Nanobody mutations at the surface of an addiction module antidote protein

The target was an addiction module antidote protein, or possibly one domain of it. Its binding site was mostly helical, with a hydrophobic patch, a basic stretch near the N-terminus and a cluster of acidic side chains.

Target sequence: MKRHDDAVVEMLRQDPGMALDYLRAAFDELDEQGGEAAFLMALRHVVEAQGGMAVVAERAKVSRESLYRALSPKGNPTLRTMTAVIKATGIQFHDLMHVH

Starting nanobody (VHH): EVQLVESGGGLVQPGGSLRLSCAASGFSLFIFFMYWVRQAPGKGLEWVSEIDQDGTTTKYADSVEGRFTISRDNAKNTLYLQMNSLRPEDTAVYYCAKGVRTGPPSPGSSNSRGQGTLVTVSS

In silico complex, binder last:
Amino acid sequence: MKRHDDAVVEMLRQDPGMALDYLRAAFDELDEQGGEAAFLMALRHVVEAQGGMAVVAERAKVSRESLYRALSPKGNPTLRTMTAVIKATGIQFHDLMHVH
Amino acid sequence: EVQLVESGGGLVQPGGSLRLSCAASGFSLFIFFMYWVRQAPGKGLEWVSEIDQDGTTTKYADSVEGRFTISRDNAKNTLYLQMNSLRPEDTAVYYCAKGVRTGPPSPGSSNSRGQGTLVTVSS
């Protein structure tokens, strides 16, 4: 069931400033078991909140199909695709490289 | 500034109860899975409990299930742990933490934690 996903997307729509903190948290967990899939999921939630796959794909200059595959649970996007998608959501990639 | 601040710890007799609070500031905690972890003296971090974003799904370590209840109040930006039937083995510093996935974080992970609140259960 996707009730959890829908709730997260709605929260991000209501408070877009949370997208950076959300992606940072996912980035910080990247080395954990299942962390890659969790990061792709978090990015998918941000994409959905930012207007969806079609809108973000256009901004990132990738096809909608490529974006869907990249952010699927088994996706394996190139670094180039991932940075383009993150930038298309208004977040700079270096901001994910969390510093204390 | 993003912060988590735990409170509510103290000295309690076995069989007693305490309610821990974790207040978030500088961010809205409701987008995150929230966790309680603890560290007993001389031991590593132990995952205690987790709760999803809207409070629908909760999970507990076997050692606390039935005695502890995790909850969240997203309007107050606060996470809670109600601890009942406390035992000396529950003595630890308790931390709250945030994350984006189900399942316990690694003890050394860089996920955010507060400073902790000490719970001492002593007969």

Numbering ran sequentially along each chain and followed no antibody scheme. Every structure and every effect on binding came from a model's predictions, and none was measured. Each mutant was made from the best design so far and compared with it.

The first mutant combined F30S and I31L in CDR1. Binder Phe30 lay against target Met11, and binder Ile31 against the target's Val8, Met11, Leu12, Met18 and Tyr22. Predicted affinity hardly moved, and the starting design stayed. The serine only grazed Met11, while the leucine kept all five neighbours. Either both mutations were neutral or their effects cancelled.

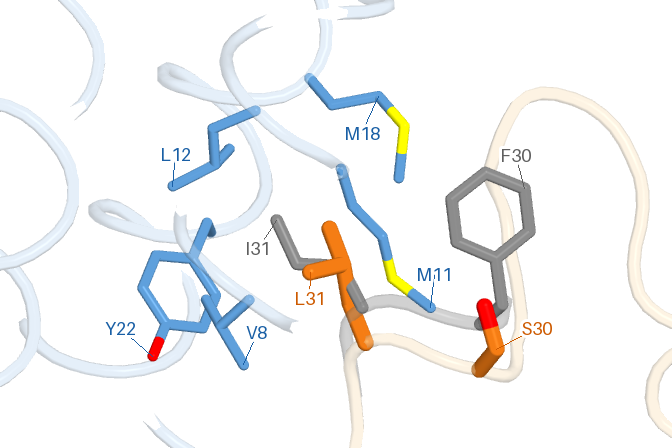
F30S and I31L, with old side chains in gray, new ones in orange, and target Val8, Met11, Leu12, Met18 and Tyr22 in blue. Throughout, dashed lines are the polar contacts of just the one model drawn; the discussion ignores those that don't recur across predictions.

T56S changed a CDR2 threonine that just reached target Arg3. It was predicted to be harmless but no help, and was not kept. The serine had no lasting contact, suggesting that the lost methyl group had contributed little.

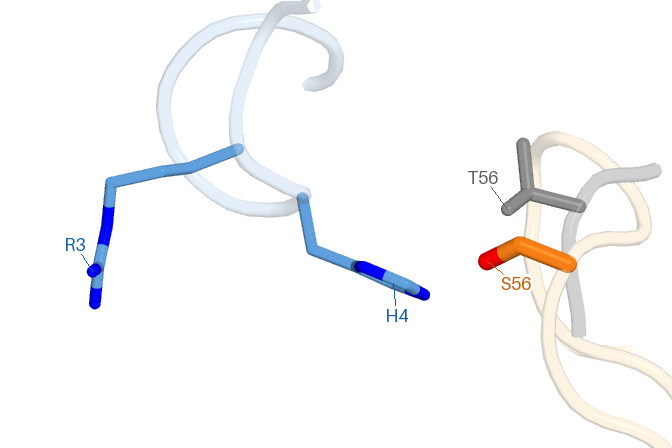
T56S beside target Arg3 and His4.

S28T enlarged a CDR1 serine that rested on target Met18. By the model, this mutant was about as likely to bind, and it was set aside. The threonine only brushed Met18, so its extra methyl apparently found nothing useful to fill.

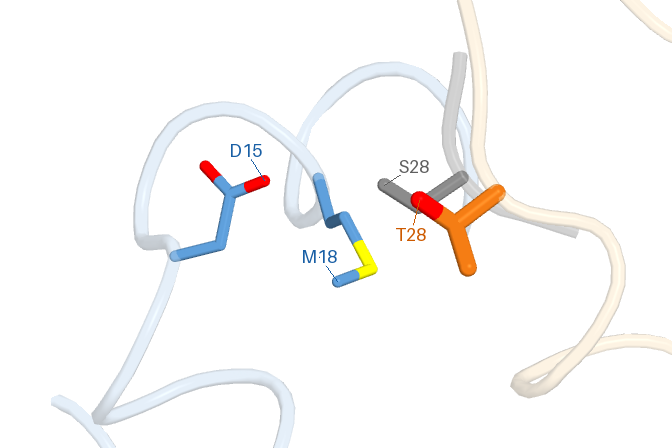
S28T with target Asp15 and Met18.

F32V removed a CDR1 ring that covered target Met18, Tyr22 and Ala25. The mutant was a poorer predicted binder and was dropped. The model could not place it with confidence, leaving its contacts unknown. Valine was plausibly too short to cover the same hydrophobic surface.

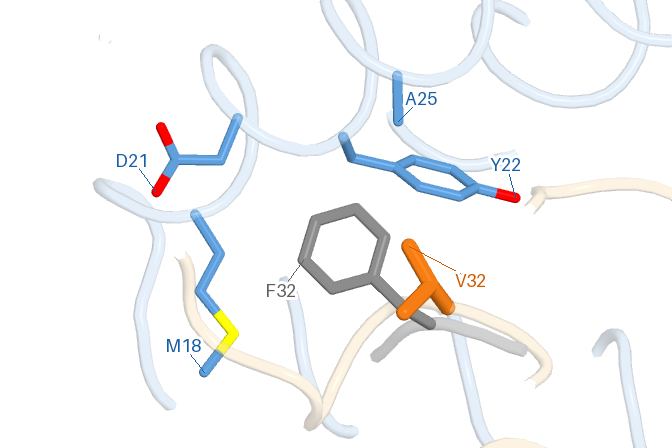
F32V with target Met18, Asp21, Tyr22 and Ala25.

F30S was then made alone, removing the ring that lay on target Met11. Predicted affinity rose sharply, and this became the best design so far. The serine only skimmed target Met11 and Met18, but contacts appeared elsewhere. Binder Gln53 met target Met11, binder Val100 reached target Met41, and binder Arg101 hydrogen-bonded to the backbone of target Gly34. The bulky ring may have kept the other loops from settling. The result also implied that I31L had cancelled this benefit in the first mutant.

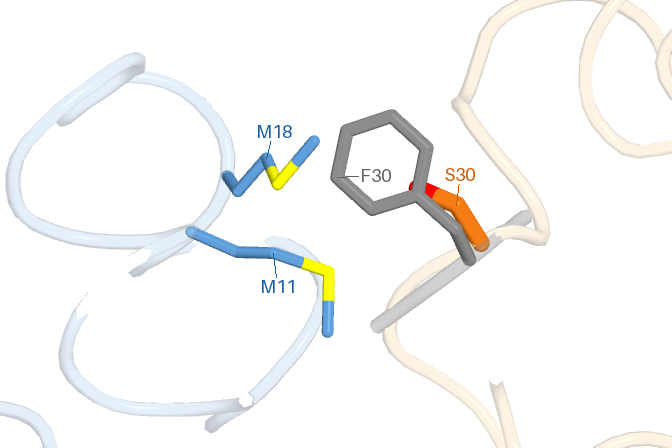
F30S with target Met11 and Met18.

T102P and S106N came together in CDR3, where Thr102 had no stable target contact and Ser106 hydrogen-bonded to target Glu32. The pair gave a better predicted binder and was carried forward. The proline also lacked a steady partner, the asparagine lay against Glu32, and binder Phe27 gained contact with target Asp21. These contacts did not clearly explain the gain. Proline may have stiffened the loop, but neither mutation was tested alone.

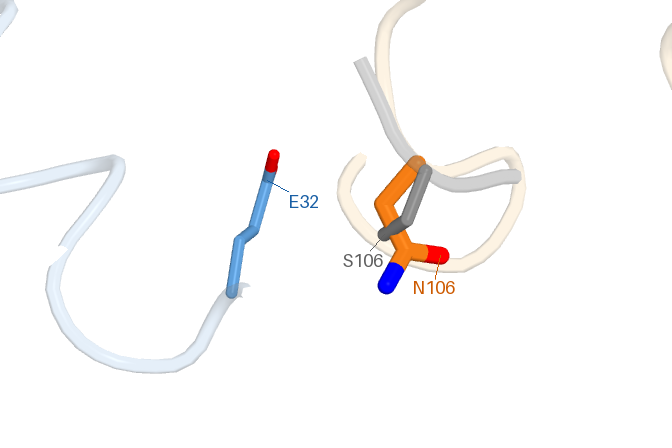
S106N beside target Glu32.

G99R added a long, positive side chain where a CDR3 glycine had scarcely touched target Glu29. It was predicted to be helpful and joined the best design so far. The arginine lay along Glu29 and formed a salt bridge with target Glu32. Binder Arg101 also gained a bridge to Glu32, binder Asp52 a hydrogen bond to target His4, and binder Pro102 a contact with target Met1. Added positive charge probably suited this acidic surface.

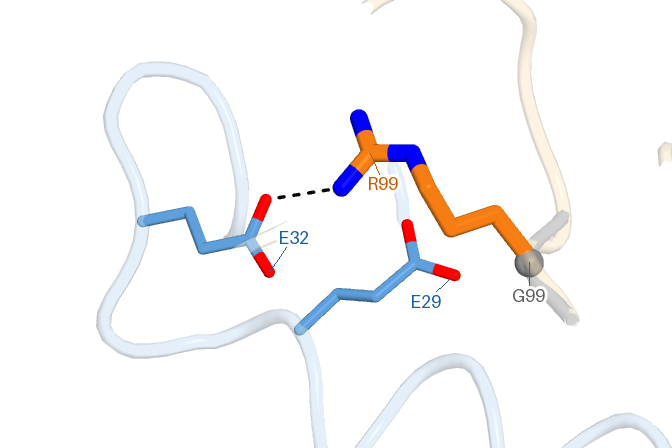
G99R with target Glu29 and Glu32.

F32L and F33I made two CDR1 aromatics aliphatic. The first ring had rested on target Tyr22 and Ala25, the second on target His4. Predicted affinity fell, so both rings stayed. The leucine kept both partners, but the isoleucine hardly reached His4, and binder Asp52 lost its salt bridge to target Arg3. New contacts, including a bridge from binder Lys98 to target Asp28, did not compensate. A looser hold on the target's N-terminus was one possible cause.

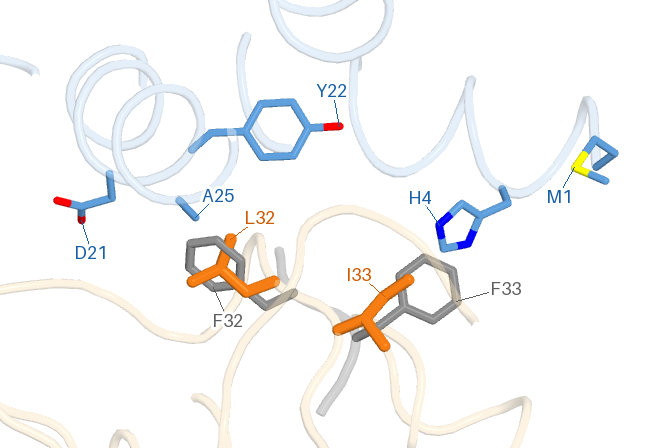
F32L and F33I with target Met1, His4, Asp21, Tyr22 and Ala25.

F32V was next paired with R101N. Binder Phe32 had covered target Tyr22 and Ala25. Binder Arg101 had bridged the target's Glu29 and Glu32, hydrogen-bonded to its backbone at Gln33 and Gly34, and touched its Ala38. The mutant was a far poorer predicted binder and was discarded. The valine had no steady contact, the asparagine managed only Ala38 and a backbone hydrogen bond with Glu29, and binder Ile31 lost target Val8 and Leu12. Lost packing and lost charge pairing probably both contributed.

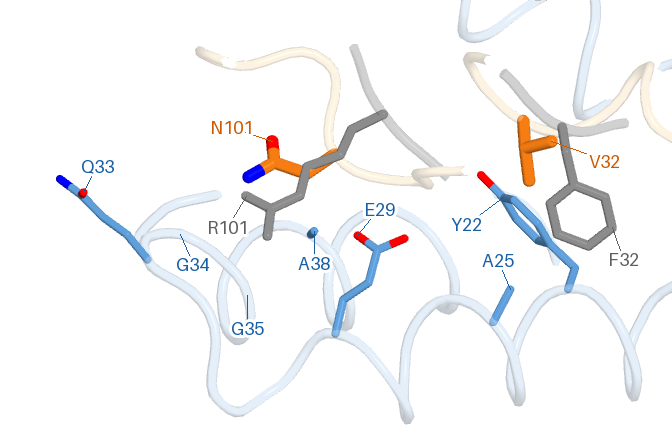
F32V and R101N with target Tyr22, Ala25, Glu29, Gln33, Gly34 and Ala38.

V100K and P105R put two more positive charges into CDR3. Binder Val100 had nestled among the target's Tyr22, Ala25, Ala26 and Met41, with a backbone hydrogen bond to its Glu29, while binder Pro105 grazed target Glu32. The model made this mutant much less likely to bind, and it was rejected. No reliable pose emerged. Burying lysine in a hydrophobic pocket was the likelier problem, although the two mutations were not separated.

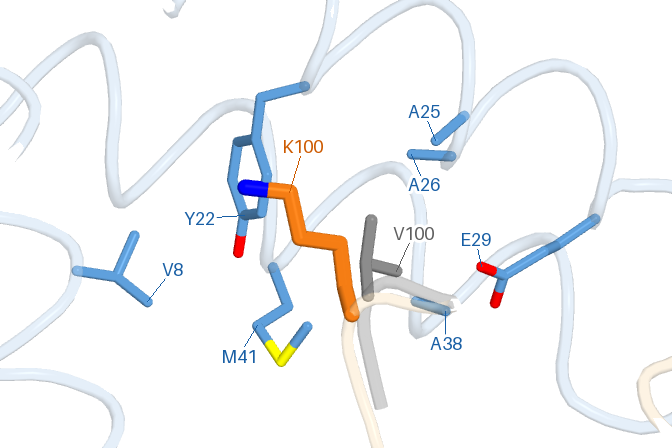
V100K laid onto the earlier design's pose, with target Tyr22, Ala25, Ala26, Glu29 and Met41.

F27W and F33V altered CDR1 rings that touched target Asp21 and His4, respectively. Predicted affinity fell steeply, and neither was kept. Each new side chain made only glancing contact with that partner. Binder Asp52 lost its bonds to target Arg3 and His4, although binder Gln53 gained a hydrogen bond to His4. As with F33I, a smaller residue at binder position 33 may have unsettled the neighbouring polar contacts.

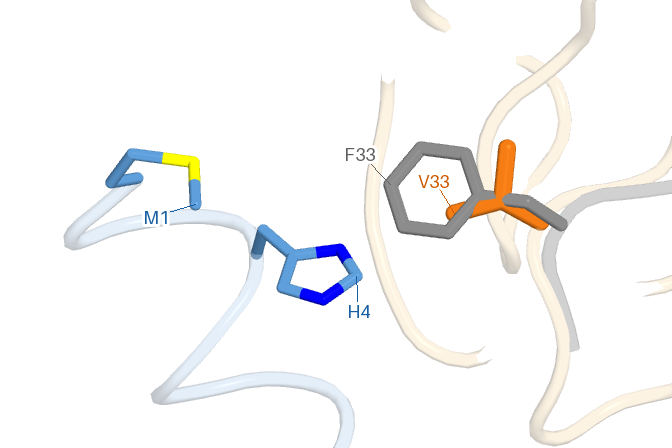
F33V with target Met1 and His4.

P105H replaced the binder proline that brushed target Glu32. It was predicted to be neutral, and the proline stayed. The histidine found no steady partner, as might be expected at the rim of an interface.

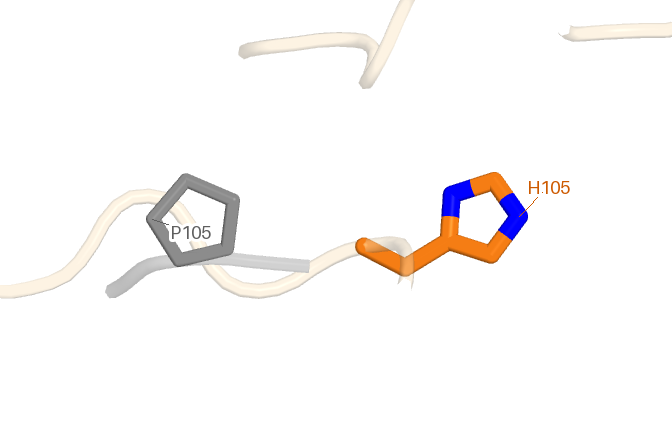
P105H, with the old binder laid onto the new pose and no target residue close enough to draw.

I31L and F32Y were combined at the hydrophobic patch, where the isoleucine had its five target neighbours and the phenylalanine covered target Tyr22 and Ala25. The result was a poorer predicted binder and was not retained. The leucine kept all five. The tyrosine touched target Tyr22 and hydrogen-bonded to target Asp21 and the backbone of both, but left Ala25. Binder Phe27, Phe33 and Asp52 lost contacts with target Asp21, His4 and Arg3, respectively. The hydroxyl may have shifted the binder, though I31L could also have caused the decline.

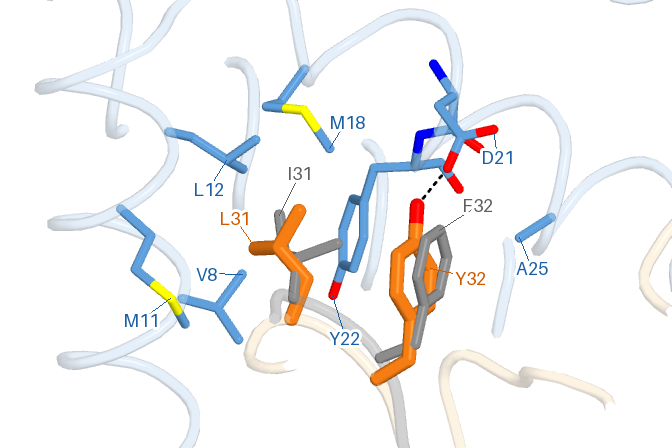
I31L and F32Y with target Val8, Met11, Leu12, Met18, Asp21, Tyr22 and Ala25.

F33S and T56Q changed the binder ring on target His4 and the threonine that grazed target Arg3. Together they were predicted to be very harmful, and both were dropped. The glutamine lay against Arg3, but the serine had no stable contact. Binder Asp52 lost its bonds to Arg3 and His4, and binder Pro102 left target Met1. This again suggested that Phe33 supported this corner of the interface.

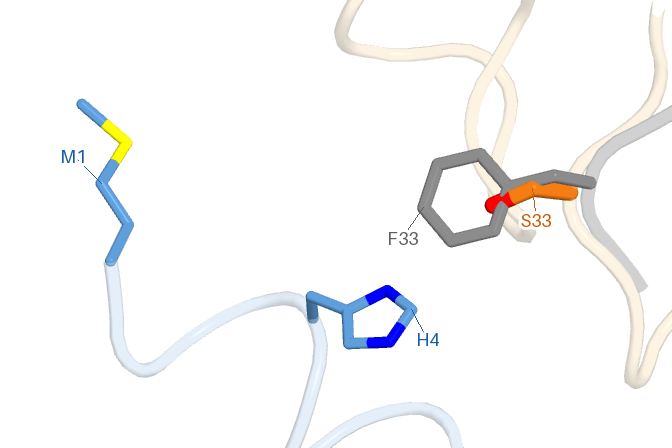
F33S with target Met1 and His4.

F32I came with S110P. The phenylalanine had covered target Tyr22 and Ala25, whereas the CDR3 serine had no steady partner. Predicted affinity dropped a long way, and the mutant was discarded. The isoleucine scarcely reached either residue, the proline made no stable contact, and binder Asp52 lost its hydrogen bond to target His4. A branched side chain probably replaced the flat ring poorly, although proline might also have distorted CDR3.

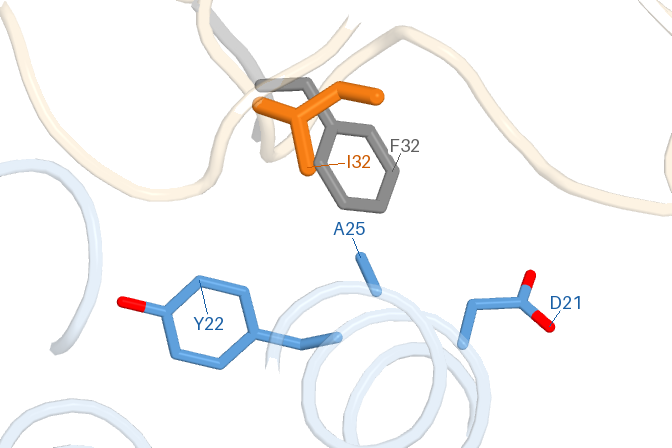
F32I with target Asp21, Tyr22 and Ala25.

S28F and S30L enlarged two CDR1 serines. Both had lightly touched target Met18, and the second also target Met11. By the model, the mutant was far less likely to bind, so the serines stayed. The phenylalanine merely grazed target Asp15, the leucine pressed on Met11, and binder Asp52 lost its bridge to target Arg3. Leucine may have restored the obstruction suspected for Phe30, though S28F could have shared the blame.

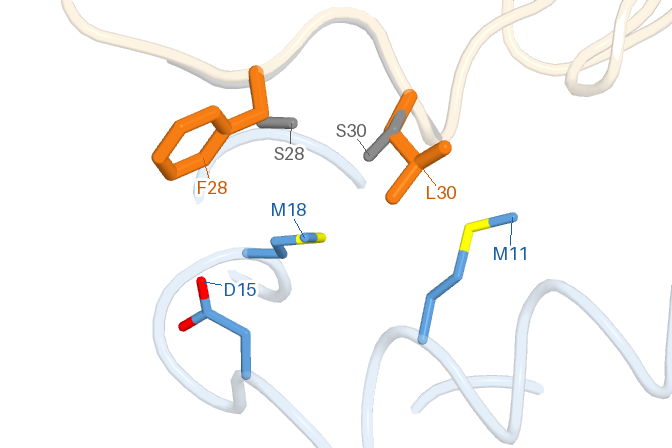
S28F and S30L with target Met11, Asp15 and Met18.

I31L was made alone, changing the isoleucine that touched target Val8, Met11, Leu12, Met18 and Tyr22. It was predicted to be harmful and was not kept. The leucine lost Val8, and binder Asp52 lost its bridge to target Arg3. The two side chains are isomers, so shape probably mattered, consistent with the cancelled benefit in the first mutant.

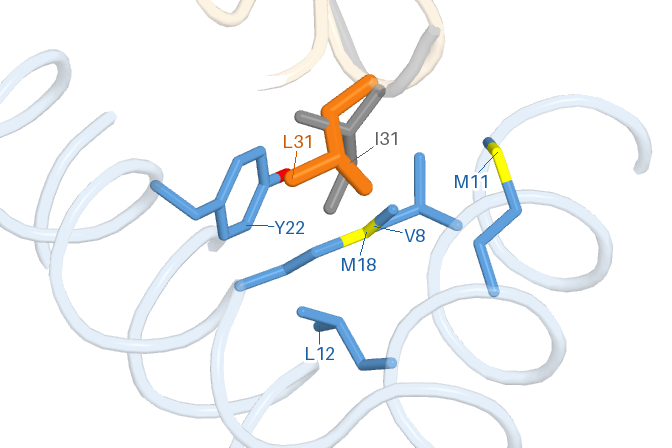
I31L with target Val8, Met11, Leu12, Met18 and Tyr22.

The best design overall carried F30S, G99R, T102P and S106N. It was a far better predicted binder than the start, and its interface was modelled with confidence.

Final sequence: EVQLVESGGGLVQPGGSLRLSCAASGFSLSIFFMYWVRQAPGKGLEWVSEIDQDGTTTKYADSVEGRFTISRDNAKNTLYLQMNSLRPEDTAVYYCAKRVRPGPPNPGSSNSRGQGTLVTVSS

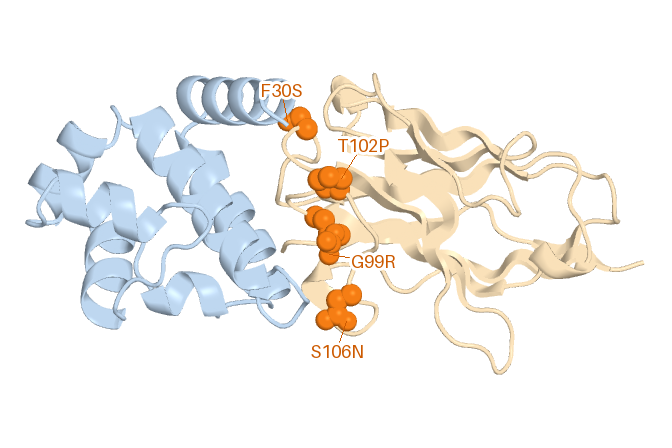
The whole final complex, with the target in pale blue, the binder in pale orange and side chains that differ from the start as orange spheres.

The predictions favored closely fitted hydrophobic side chains at the centre of the interface. Binder Ile31 spanned the target's Val8, Met11, Leu12, Met18 and Tyr22, binder Phe32 covered target Tyr22 and Ala25, and binder Val100 filled the pocket reaching to target Met41. Beside them, a small serine suited binder position 30.

Around that centre, the predictions favored complementary charge. Binder Arg99 and Arg101 faced target Glu29 and Glu32, and binder Asp52 and Asp54 faced target Arg3, with the ring of binder Phe33 on target His4. Binder Pro102 and Asn106 were favored as a pair, while the changes tried alone at 28, 56 and 105 made little difference. The binder changes to avoid were bulk at 30, leucine at 31 and replacement of Phe32. On the evidence of double mutants only, the predictions also disfavored shrinking Phe33, placing a charge at 100 and removing the charge at 101.